Engineer: The target is calmodulin from Hexamita inflata: MSYSKILFEKYDTNKDLKLQIDEVEKSLIDLGKSYTKQEIAILIKAFDENDNGALEFEEFDQLCYAVEQIGSMQLEEVLFYRADKDRNGTIDQDEYLDLMIKMKLQYSKEQLLKFAKGICGDDVEIEPQQFKTIVRTIKSATK

The starting design is a 65-residue minibinder: MSEEERRERNRKYFRKKLRERLPDVSPKEIEKVVDKFDDLLGLEDQTDKDLEIMAKIIAFMMKNP

Predicted structure:
């Protein structure tokens, strides 16, 4: 039995075969990862393929794998890993916008697209470090 | 190079990139921006590519508030 399966069974306390936000938070703490409640909500939204607000085992297993592969607490790195489905090392315009909207930044889709096109030109291909820098800069600028 | 030497070098580079993109913004205001992002993000380990992206985004935001 994989460690993700052990954690899933441990924290699926009502046995509905889903982990809610508090259960996901506890699971990630057991993996040695401490995220804020808002970060957990973003991670759930990114990995929740059926948009039911909770993670089924397959989704949770993918989250656990992504968090371990990144090795850091950086939310934006985990999200990039999730979005880069074909593992080509970049995300396209639509993937970038989807992730930025999930992060609930206080910018419109039009403004977020202008940031990406300013870096890449009209043919948007965002690398992991570019995504990390864009997100961290936008967050810091609104403070 | 020491951490403090990297930070000062990177502050200098970031300041230059901000000035290039924001020619009508006072040096005092530019310095406030440099201080803010150094405090919040730490500039010591940013690459030149990181600093250029940061300057581009910040300049865009300051021109389109």
């Amino acid at each position: 039995m994989s460690y993700s399966k052990i954690l899933f069974e441990k924290y699926d306390t009502n046995k509905d075969l889903k982990l809610q936000i508090d259960e996901v938070e506890k699971s990630l703490i057991d993996l040695g990862k401490s995220y804020t409640k808002q970060e957990i909500a973003i991670l759930i939204k990114a990995f929740d393929e059926n948009d039911n607000g909770a993670l089924e085992f397959e989704e949770f297993d993918q989250l656990c794998y992504a968090v371990e592969q990144i090795g850091s607490m950086q939310l934006e790195e985990v999200l990039f890993y999730r979005a880069d489905k074909d593992r080509n090392g970049t995300i396209d315009q639509d993937e970038y916008l989807d992730l930025m909207i999930k992060m609930k930044l206080q910018y419109s889709k039009e403004q977020l697209l202008k940031f990406a096109k300013g870096i890449c030109g009209d043919d948007v291909e965002i690398e992991p470090q570019q995504f990390k820098t864009i997100v961290r800069t936008i967050k810091s600028a609104t403070k | 190079m020491s951490e403090e030497e990297r930070r000062e070098r990177n502050r200098k580079y970031f300041r230059k990139k901000l000035r290039e993109r924001l020619p009508d913004v006072s040096p005092k205001e530019i310095e406030k921006v440099v201080d803010k992002f150094d405090d919040l993000l730490g500039l010591e380990d940013q690459t030149d590519k990181d600093l250029e992206i940061m300057a581009k985004i910040i300049a865009f935001m300051m021109k389109n508030p």

Where do they meet?

Analyst: On a mostly helical surface of the target, between Y107 and K143. The binder's third helix lies against a hydrophobic patch that includes the target's F115, I119 and I134, while its second helix runs past the target's R136, T137, S140 and A141. All the structures and binding changes here are computed, and none is confirmed by measurement.

Engineer: What does F60K do to the starting design?

Analyst: It is predicted to be very harmful. Binder F60, in the third helix, rests against the target's K114 and F115, and with lysine the model finds no reliable bound arrangement. Losing a nonpolar surface and putting a positive charge beside K114 could both contribute.

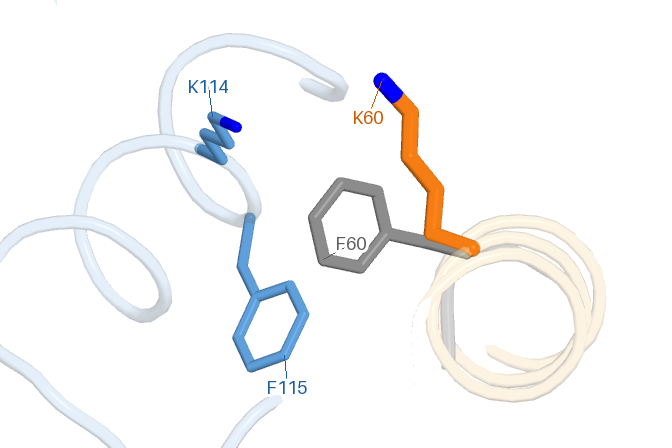
F60K laid onto the earlier pose near target K114 and F115, with the old side chain gray, the new one orange and target residues blue. Here and below, any dashes link polar atoms that lie close in one sampled model; the text goes by what most predictions agree on, which may be fewer bonds.

Engineer: And I58V, in the same helix?

Analyst: It is predicted to be harmless, with no clear gain. Isoleucine leans on the target's T137, whereas valine, a carbon shorter, only grazes it. The snugness of that contact seems to matter little, and the starting design stays.

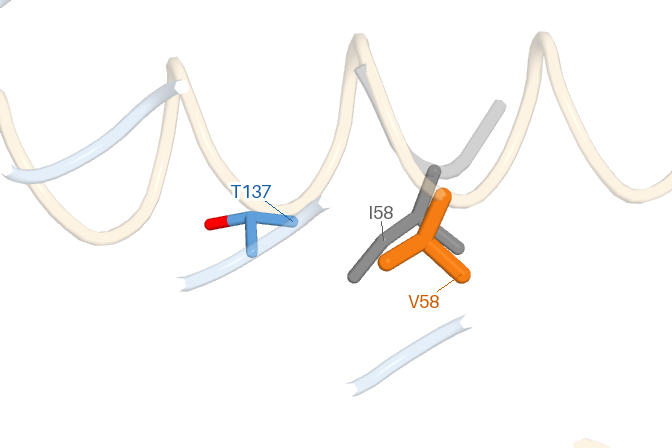
I58V beside target T137.

Engineer: What about L41A, in the second helix?

Analyst: Computed binding goes down. Leucine lies against the target's R136 and S140, and the alanine design has no convincing placement. A methyl group may be too small to support this side of the interface, so L41 is kept.

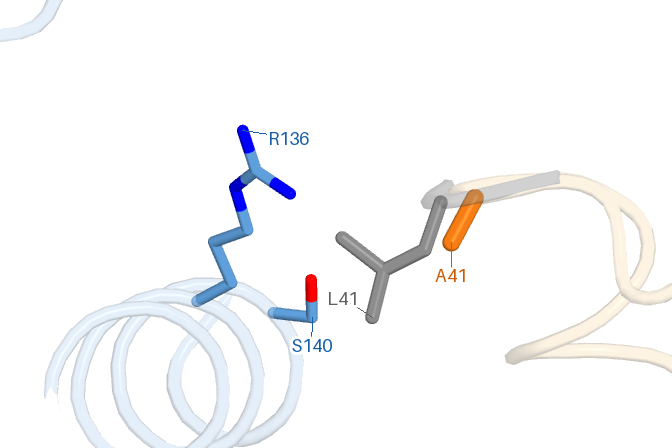
L41A near target R136 and S140.

Engineer: How does F60I fare?

Analyst: It is predicted to strengthen binding greatly. Isoleucine touches the same target residues as phenylalanine, K114 and F115, but contacts appear elsewhere: binder K36 with A141, L40 with K143, and I57 with I119. A more compact hydrophobic side chain may let the whole binder settle better. This design becomes the current lead.

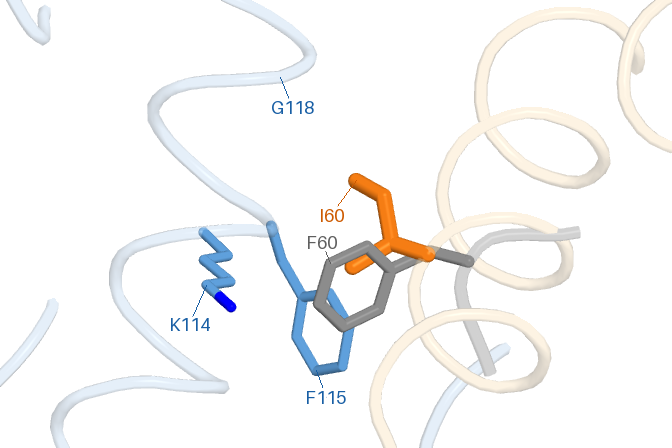
F60I with target K114, F115 and G118.

Engineer: On that background, what does F37Y do?

Analyst: It is computed to be favorable. In the second helix, phenylalanine contacts the target's T137, S140 and A141, and tyrosine keeps only S140 and A141. Binder L40 trades the target's K143 for R136, and salt bridges form from binder D39 to K143 and from D45 to R136. The hydroxyl shows no hydrogen bond to the target, so the benefit may come from a shift that lets those charges pair. The current lead now carries F60I and F37Y.

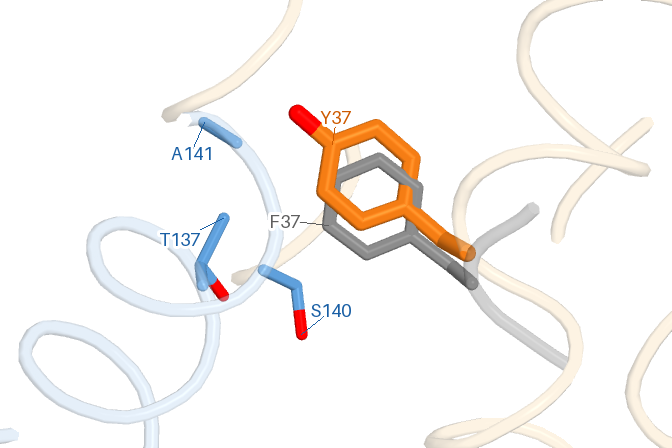
F37Y with target T137, S140 and A141.

Engineer: What happens with Y37L?

Analyst: Computed binding drops sharply. Leucine keeps the target's S140 but loses A141. The D39 and D45 salt bridges disappear, as does L40's contact with R136. Binder K36 gains a hydrogen bond to the backbone of K143, and L41 meets R136 and S140, but these apparently don't compensate. Hydrophobicity alone seems insufficient here, and tyrosine stays.

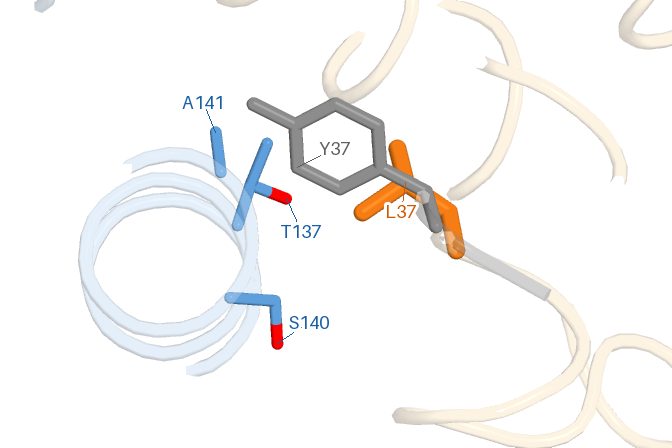
Y37L with target T137, S140 and A141.

Engineer: And L43Q, in the binder's loop?

Analyst: Predicted binding is about unchanged. Leucine just brushes the target's R136, while glutamine hydrogen-bonds to it. A bond at the rim may gain little over the bonds both groups could make with water. The current lead keeps leucine.

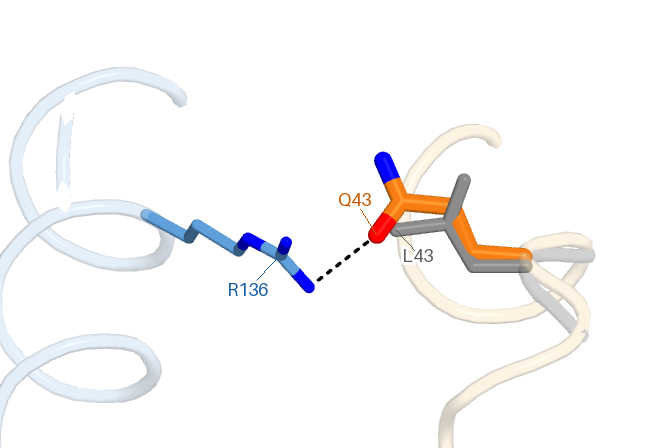
L43Q beside target R136.

Engineer: What does Y37S give?

Analyst: A design much less likely to bind, by the model. Tyrosine lies across the target's S140 and A141, but with serine the complex cannot be placed with confidence. Serine offers a hydroxyl without the ring, so together with leucine it suggests that this position needs a broad aromatic side chain.

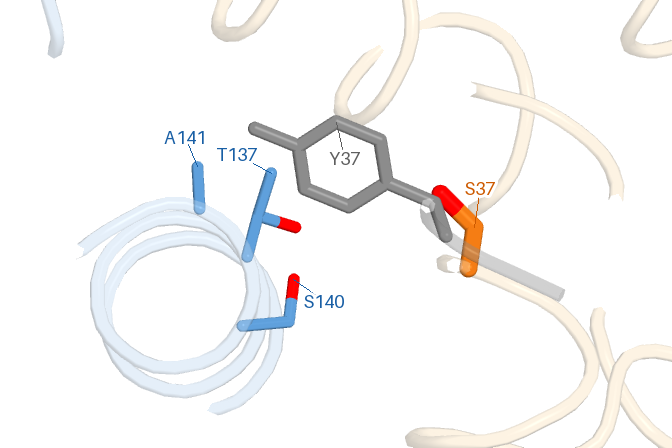
Y37S near target T137, S140 and A141.

Engineer: How about M54I, in the third helix?

Analyst: It is computed to be neutral. Methionine skims the target's T133 and T137, and isoleucine sits more firmly on T133. Binder L40 picks up T137, but K36 loses both its hydrogen bond and its packing with A141. The gains and losses may cancel, and M54 remains.

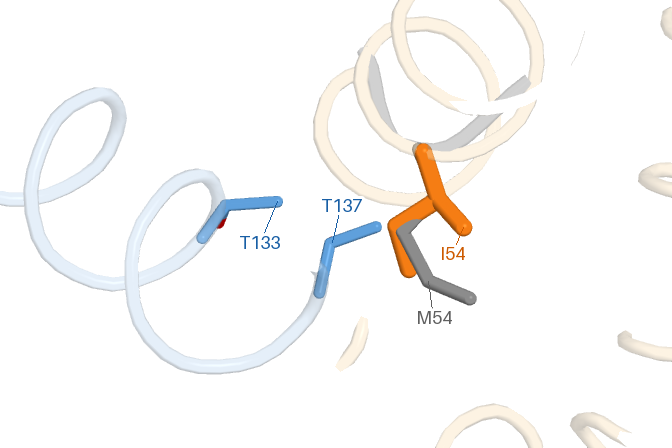
M54I with target T133 and T137.

Engineer: What does D45E change?

Analyst: Computed binding holds about level. Aspartate and glutamate at this loop position both form a salt bridge with the target's R136, so the loop presumably absorbs the extra length. The current lead keeps aspartate.

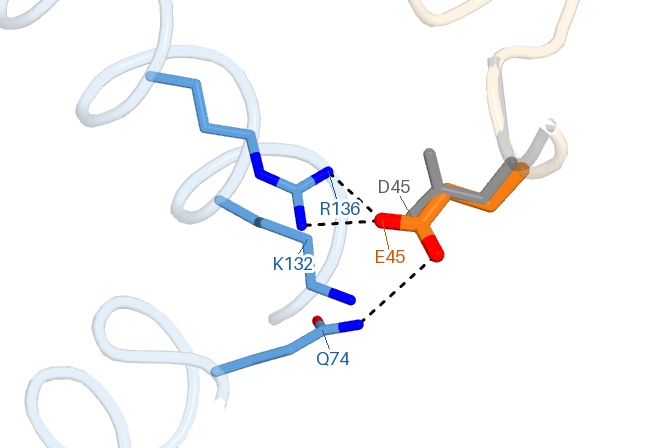
D45E with target Q74, K132 and R136.

Engineer: And L43F?

Analyst: That substitution is predicted to weaken binding. Leucine's light touch on the target's R136 is gone, and phenylalanine finds no lasting partner on the target. Binder K36 also loses its packing against A141, D39 its salt bridge with K143, and L40 its contact with R136. Since glutamine is tolerated, the bulky ring may be disturbing the loop and the neighboring helix. It is not carried forward.

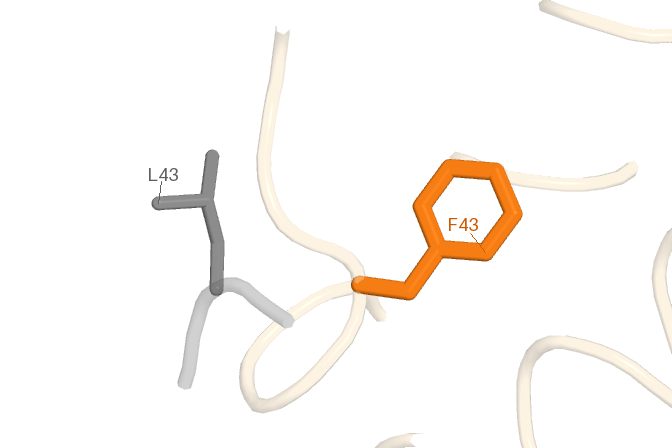
L43F, with the old binder laid onto the new pose and no target residue close enough to draw.

Engineer: What does I60F do, now that Y37 is present?

Analyst: It is computed to be strongly unfavorable. Phenylalanine still meets the target's K114 and F115, but binder K56 loses its packing against G118, M61 loses I138, and N64 loses its backbone hydrogen bond to Q111. The ring may prop this end of the helix away from the target. The model thus prefers isoleucine to phenylalanine with either aromatic residue at 37.

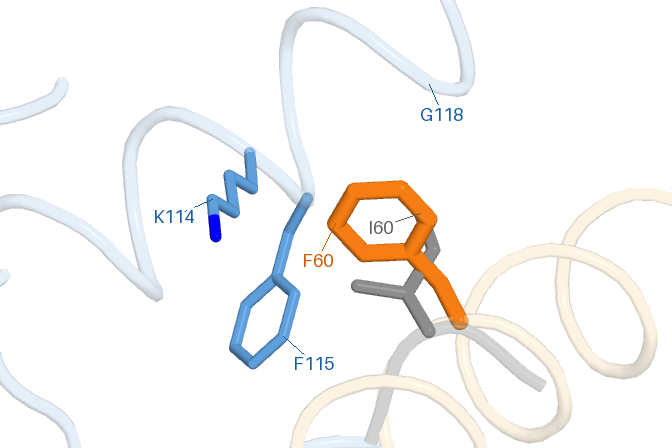
I60F with target K114, F115 and G118.

Engineer: And I60L?

Analyst: It is predicted to be harmless, though no better. Leucine keeps the target's F115 and gives up K114. That suggests aliphatic bulk against F115 matters more than the exact branching. The current lead keeps isoleucine.

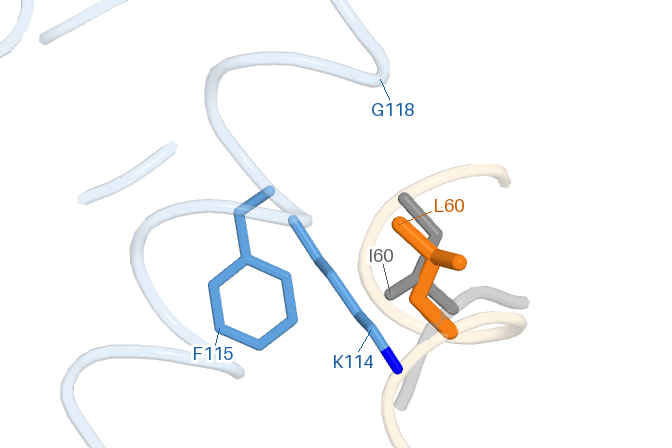
I60L with target K114, F115 and G118.

Engineer: How does I58V fare in the current lead?

Analyst: Computed binding hardly moves, as in the starting design. The contact with the target's T137 again becomes faint, and this time binder I57 gains T133. The smaller side chain is tolerated but not adopted.

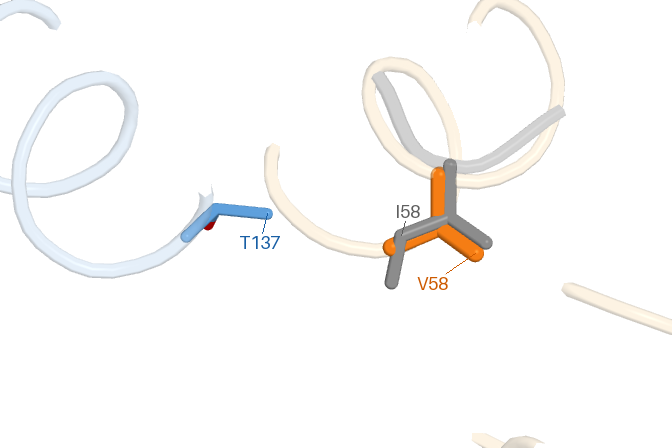
I58V in the current lead, beside target T137.

Engineer: What about I60A?

Analyst: It is predicted to be harmful. Isoleucine covers the target's K114 and F115, while alanine scarcely reaches F115. Binder N64 also loses its hydrogen bonds to Q111 and K114. Smaller is therefore not simply better: the position appears to need enough bulk to steady the end of the helix.

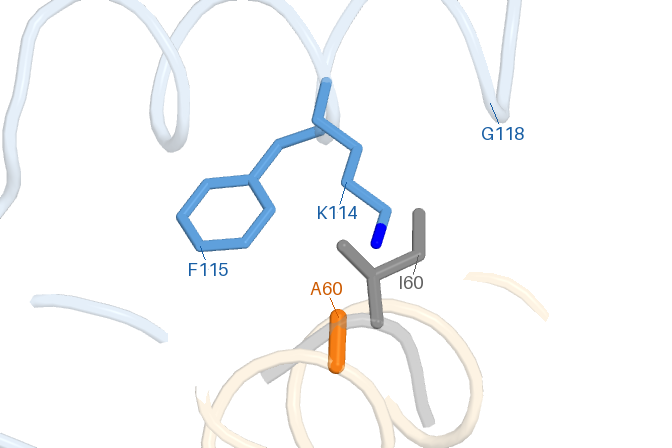
I60A with target K114, F115 and G118.

Engineer: And I58D?

Analyst: It is predicted to weaken binding severely. Isoleucine rests on the target's T137, and the aspartate design yields no trustworthy complex. Valine is tolerated with little contact, so lost packing alone is an unlikely explanation. The cost may come from partly burying a charge, or from destabilizing the binder's helix.

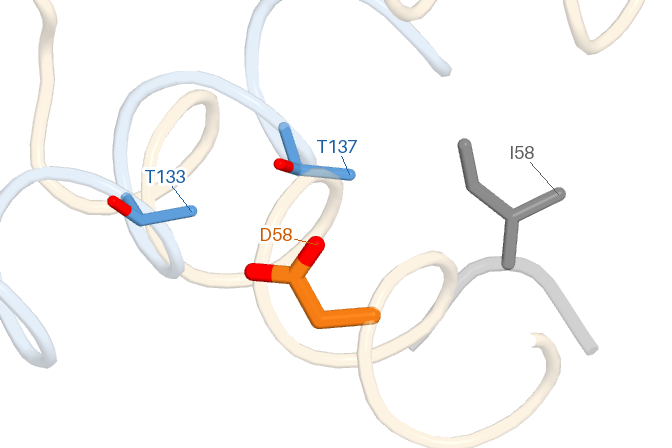
I58D laid onto the earlier pose near target T133 and T137.

Engineer: Which design is best overall?

Analyst: The one carrying F37Y and F60I, which is far more likely to bind than the start, by the model, and has a confidently predicted interface. Its sequence is: MSEEERRERNRKYFRKKLRERLPDVSPKEIEKVVDKYDDLLGLEDQTDKDLEIMAKIIAIMMKNP

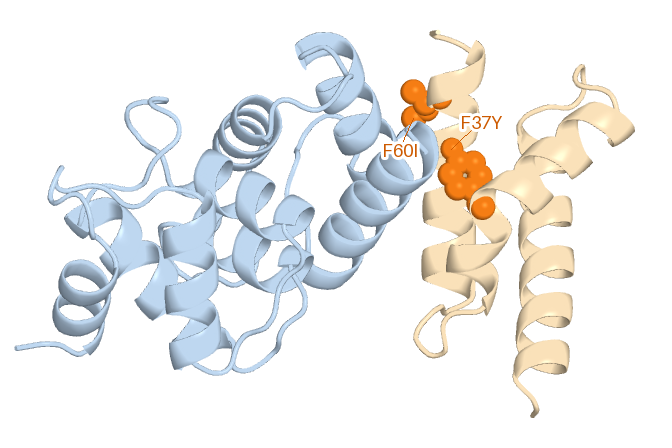
The whole final complex, with the target pale blue, the binder pale orange and the side chains changed by F37Y and F60I as orange spheres.

Engineer: So what does this target want from a binder?

Analyst: The predictions favor a hydrophobic third helix that fits closely. At binder position 60, against the target's F115, they favor isoleucine or leucine over alanine, phenylalanine or lysine. At 58 they accept isoleucine or valine and disfavor aspartate. Binder I53, I57 and M61 cover the rest of the patch, with hydrogen bonds from D50, K56 and N64 around it, though no substitution tests these.

On the second helix, they favor an aromatic residue at 37 over the target's S140 and A141, preferably tyrosine, and disfavor leucine or serine. Leucine at 41 is preferred to alanine, at least in the starting design. Acidic residues at 39 and 45 pair with the target's K143 and R136, and either acid serves at 45. Position 54 takes methionine or isoleucine, and 43 takes leucine or glutamine, but phenylalanine there is best avoided. Throughout, the predictions favor side chains that preserve the fit of their neighbors, and an added local contact does not by itself raise computed binding.